The target is very short patch repair endonuclease, a bacterial enzyme that nicks DNA at T:G mismatches. The site of interest combines short helical stretches with a loop, and it faces a minibinder of 69 residues folded into three helices.

Target sequence: MADKLSPERRSRNMAAIRSKNTKPEMIVRSMVHGLGFRYRLHRKDLPGKPDLVFGPRRKVIFVHGCFWHLHPDPDCKDARIPQSRRGYWLPKLTRNTERDRDHVQQLEAMGWQVLVIWECEVRRPDDLRAKISAFLSP

Starting binder: DEELTDDEQDMMFYILYKLFRIFKKKGITDEEKMFKKFLKALKKNGLGGFSKKLRRKVFKEVLKELKKQ

On the target, F67, W68, Y88 and W89 offer aromatic surface, while M14 and I17 form a smaller nonpolar patch. The loop runs from R80 to R85, and R10 and K92 add further positive charge. All structures and binding effects described here come from computer prediction, with nothing measured. Each variant makes substitutions in the working design, meaning the best binder so far, and is compared with it.

## E2->W and Y14->I

If E2->W and Y14->I are the only differences from the starting binder, does binding stay the same? No, it is predicted to fall sharply. Originally, the binder's loop residue E2 rests against target K4, and Y14 in helix 1 lies against target F67 and W68. The variant cannot be placed reliably on the target, so its contacts are unknown. Isoleucine may be a poor substitute for a broad ring among aromatic neighbours, but either substitution could be responsible. Neither is kept.

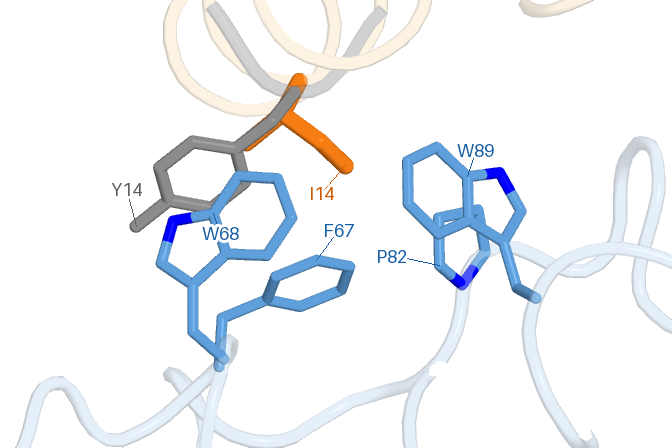
Y14->I beside target F67, W68, P82 and W89, with the old side chain gray, the new one orange and the target's residues blue. Here and below, any dashes link polar atoms that lie close in one sampled model; the text counts only contacts that most of the models share.

## E8->Q and D10->S

Is binding better after E8->Q and D10->S, or not? It is predicted to be far worse. Both acids sit in helix 1. E8 forms a salt bridge with target R10, while D10 forms one with target K92 and hydrogen bonds to target Y88. No trustworthy bound arrangement emerges for the variant. Removing two charges that complement the site is a plausible cause, though their shares cannot be separated, and the starting binder stays.

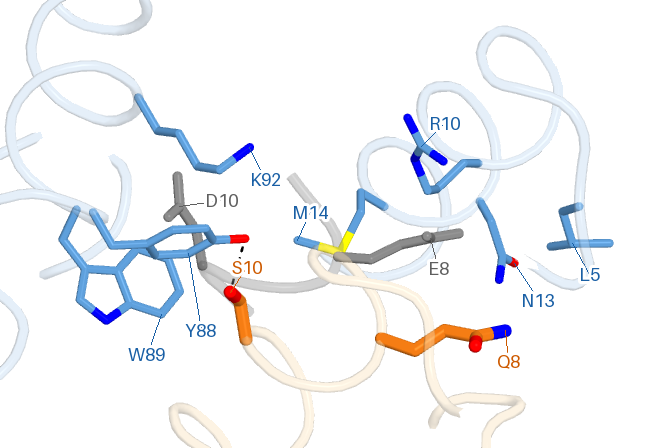
E8->Q and D10->S, with target R10, M14, Y88, W89 and K92.

## E2->Q and D10->T

What affinity change is expected from E2->Q with D10->T? A large decrease. Again the modelled complex is too uncertain to read. Threonine can hydrogen bond, but it cannot replace the charge that binder D10 presents to target K92, and its branch may fit awkwardly by target Y88 and W89. Suspicion falls on position 10, although E2->Q may contribute. Both are set aside.

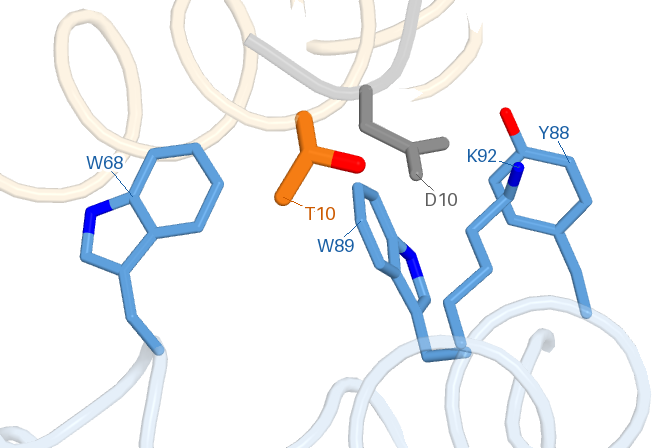
D10->T among target W68, Y88, W89 and K92.

## E2->D and Q69->N

With only E2->D and Q69->N changed, does binding remain the same? Yes, the prediction is about level. Each side chain, at opposite ends of the binder, shortens by one carbon. D2 loses touch with target K4. N69 hydrogen bonds to target S84 but gives up glutamine's contacts with target P82 and Q83. Elsewhere, binder K18 gains a salt bridge to target E119, and binder R21 no longer sits near the like charge of target R80. Gains may offset losses, and the working design is unchanged.

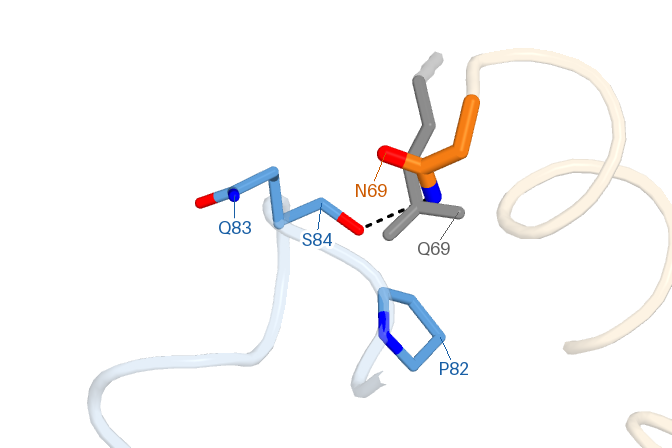
Q69->N beside target P82, Q83 and S84.

## D6->E

Does D6->E improve binding, or not? It does, according to the prediction. In helix 1, D6 makes no lasting contact with the target, whereas E6 forms a salt bridge with target K92 and a hydrogen bond with target Y88. The charge is the same, so the benefit probably comes from the reach of one extra methylene group. E6 joins the working design.

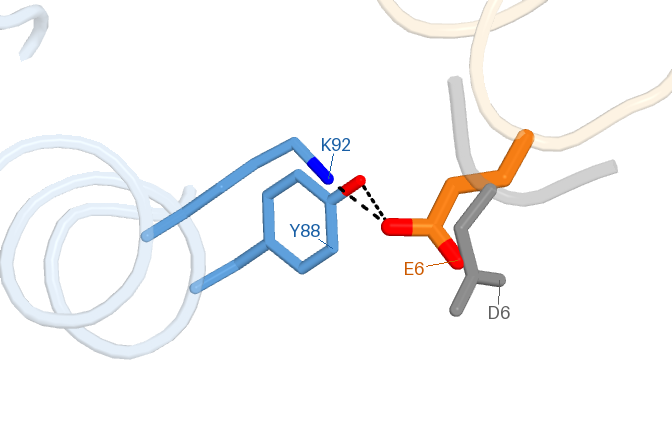
D6->E with target Y88 and K92.

## E6->Y

How is affinity expected to change with E6->Y? It drops steeply. Tyrosine loses both of glutamate's links, to target Y88 and K92, and finds no steady partner of its own. A new backbone hydrogen bond between binder E65 and target S84 evidently does not compensate. Taken together, the residues tried at position 6 suggest a need for both reach and charge, since aspartate lacks the first and tyrosine the second. E6 stays.

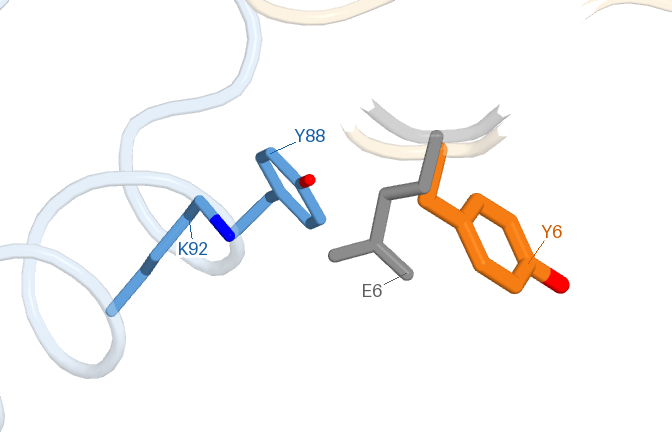
E6->Y with target Y88 and K92.

## Y17->M and E61->K

If Y17->M and E61->K are the only differences, is binding unchanged? No, predicted binding increases. Y17 in helix 1 lies against target R80 and P82 and hydrogen bonds to the R80 backbone. Flexible, nonpolar M17 instead settles against target F67 and P82. Binder R21 shifts its hydrogen bond from the backbone of target K77 to that of R80, and binder K18 pairs with target E119.

In helix 3, E61 has no steady contact, and K61 comes near target R85, a meeting of like charges that hardly explains a gain. The rearrangement around M17 looks the likelier cause, but neither substitution is tested alone. Both are carried forward.

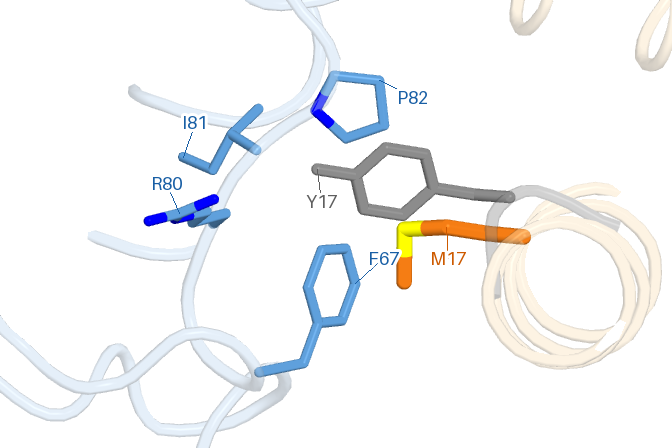
Y17->M near target F67, R80, I81 and P82.

## N45->K

Is binding any better after N45->K? No, it is computed to be about the same. This helix 2 position only grazes target M14 and I17, whether it holds asparagine or lysine. A side chain at the rim of an interface can often leave its charge in water, which may explain the tolerance. The working design keeps N45.

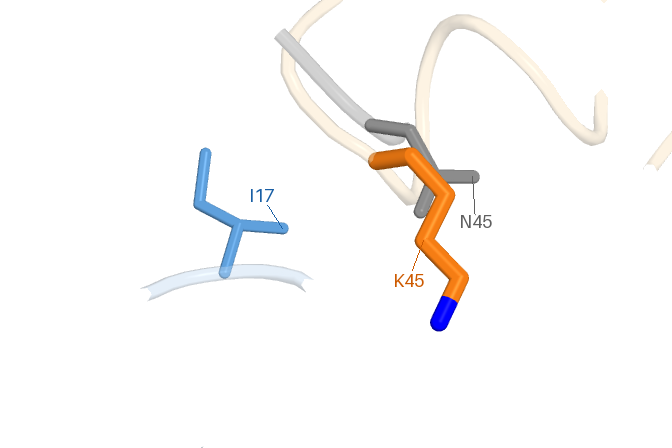
N45->K near target I17.

## E8->F

What is the expected affinity change for the E8->F variant? A decrease. Phenylalanine still lies against target R10 and M14, but it cannot form glutamate's salt bridge with R10. Binder D7 also loses contact with target S11, and binder L47 with target M14. Added nonpolar surface seems a poor trade for the charge pair, so E8 remains.

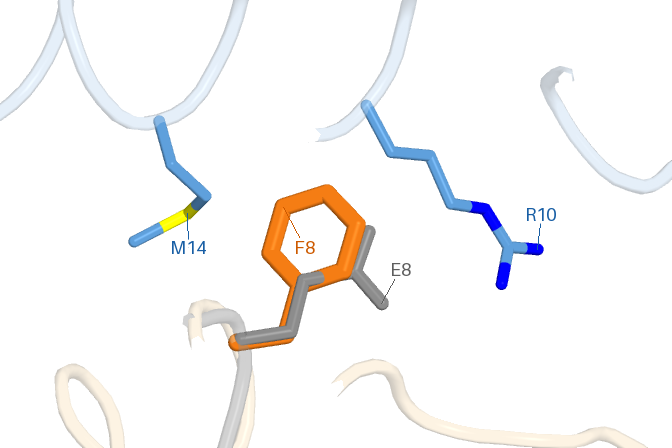
E8->F beside target R10 and M14.

## Q69->L

If Q69->L is the sole change, does binding hold steady? No, it is predicted to weaken. Both side chains at the binder's C terminus touch target P82, but only glutamine hydrogen bonds to the backbone of target Q83. The earlier asparagine retains a hydrogen bond to this loop in a variant that comes out level, so a polar group appears useful here. Q69 is retained.

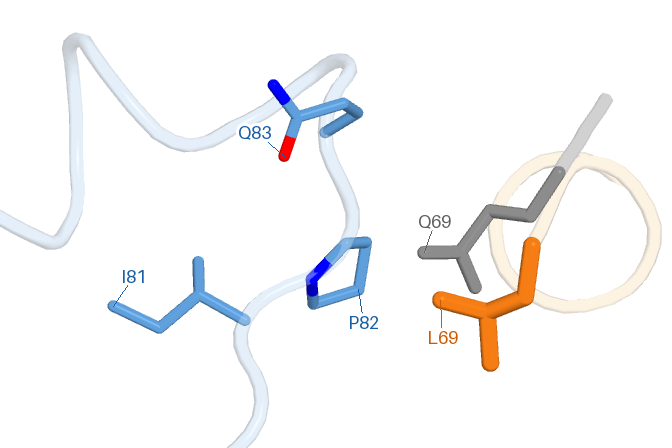
Q69->L beside target I81, P82 and Q83.

## Y14->L

Is binding better with Y14->L, or not? The modelled binding is worse. Leucine keeps tyrosine's contacts with target F67 and W68 and even adds target W89, while binder M11 loses its contact with target W68. Touching more residues need not mean fitting them better, and a flat ring probably suits this aromatic surface more than a branched chain does. Y14 stays.

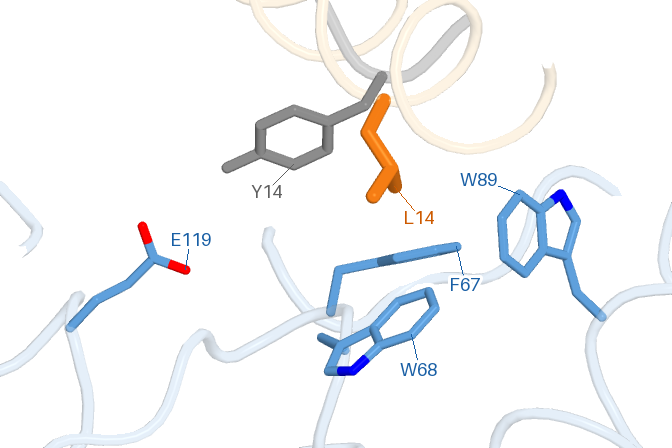
Y14->L with target F67, W68, W89 and E119.

## L47->D

Which way is affinity expected to move with L47->D? Downward. L47, in the loop after helix 2, leans on target M14, whereas aspartate makes no stable contact. Helix 1 loses contacts too, as binder T5, D7 and M11 part from target R10, M14 and W68, respectively. A charged group suits methionine poorly, and the leucine may also help seat the neighbouring helix. The substitution is dropped.

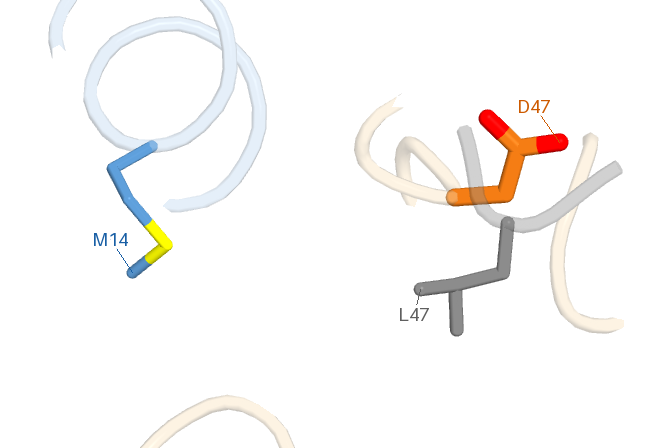
L47->D near target M14.

## E65->D

If E65->D is the only difference, does binding remain the same? No, it is predicted to strengthen. E65 in helix 3 forms a salt bridge with target R85. D65 preserves that bridge, nestles against the same arginine and adds a backbone hydrogen bond with target S84, which binder K68 now touches as well. The shorter acid may let helix 3 lie closer to the target's loop. D65 enters the working design.

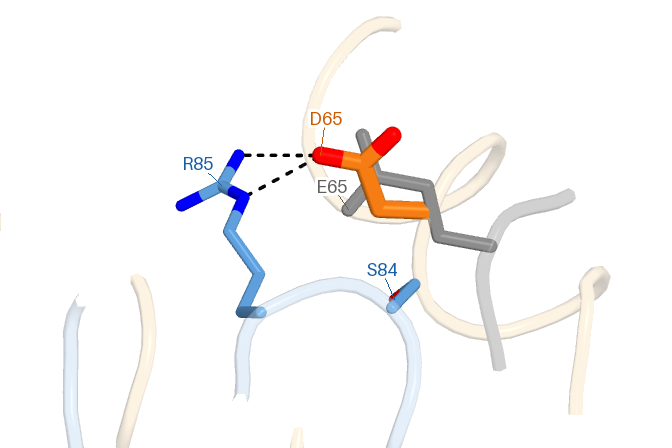
E65->D beside target S84 and R85.

## Y14->H

Does Y14->H make binding better, or not? It makes predicted binding worse. Like tyrosine, histidine contacts target F67 and W68, and it adds a hydrogen bond to W68, so the contacts alone do not explain the loss. Read alongside leucine and isoleucine, the result suggests that this position prefers a large aromatic face, which histidine's smaller, more polar ring only partly supplies. Y14 is kept.

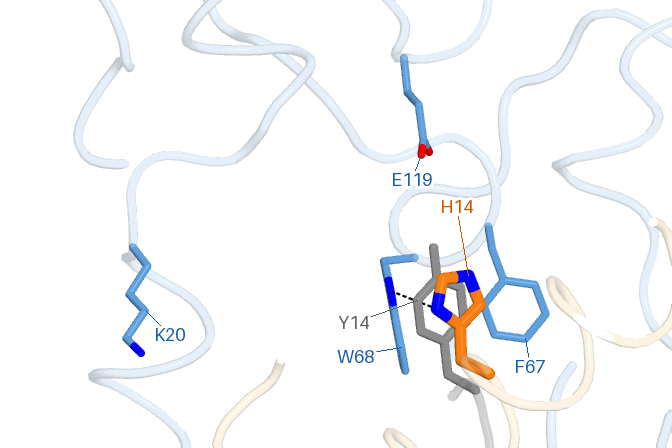
Y14->H with target K20, F67, W68 and E119.

## D10->S and N45->H

What is the expected effect on affinity of D10->S with N45->H? A large loss. Binder D10 sits among target W68, Y88, W89 and K92. Serine keeps the hydrogen bond to Y88 and the contact with W89, but loses the other packing and the salt bridge to K92. Binder position 45 merely brushes target I17 before and after. That makes D10->S the likelier cause, although it is never tested alone. Neither substitution is adopted.

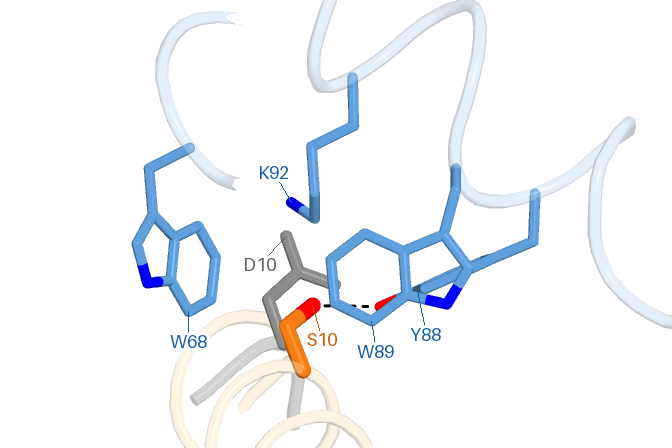
D10->S among target W68, Y88, W89 and K92.

## F13->I

Is binding improved by F13->I, or not? It is computed to be far worse. F13 in helix 1 spans target P82, R85 and W89. Isoleucine trades P82 for target Y88, while binder K18 loses its salt bridge to target E119 and binder K68 leaves target S84. The phenyl ring probably fills the space between the target's loop and helix in a way the smaller, branched chain cannot. F13 stays.

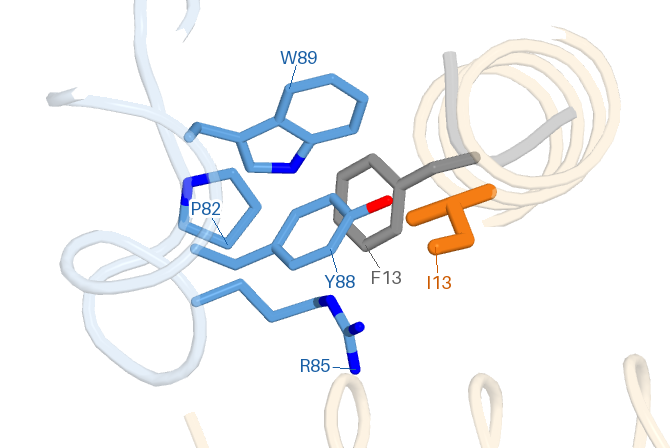
F13->I among target P82, R85, Y88 and W89.

## The resulting design

The best design overall carries D6->E, Y17->M, E61->K and E65->D. It is predicted to bind far better than the starting binder, and its interface is modelled with confidence.

Its sequence: DEELTEDEQDMMFYILMKLFRIFKKKGITDEEKMFKKFLKALKKNGLGGFSKKLRRKVFKKVLKDLKKQ

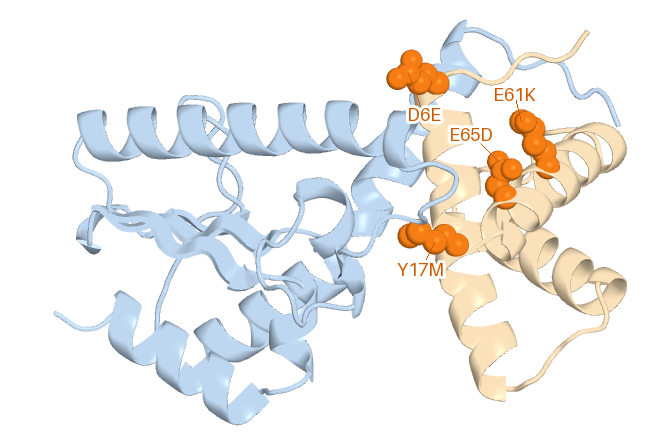
The whole final complex, with the target pale blue, the binder pale orange and the side chains that differ from the start as orange spheres.

The predictions favor a binder whose helix 1 carries the interface with large aromatic rings: F13 against target P82, R85 and W89, and Y14 against target F67 and W68. Nonpolar binder residues M11 and M17 extend this patch, though the evidence for M17 is shared with K61. Nearby, position 47 does better with leucine than with aspartate.

Around that core, they favor acids sized to meet the target's positive charges: glutamate at binder position 6 and aspartate at 10 for target K92, glutamate at 8 for target R10, and aspartate at 65 for target R85. An amide at 69 supplies a hydrogen bond to the target's loop, while position 45 at the rim tolerates lysine. The changes to avoid, by these predictions, are shrinking the rings at 13 and 14, replacing those interface acids with uncharged residues, putting an acid at 47, and exchanging the amide at 69 for a nonpolar chain.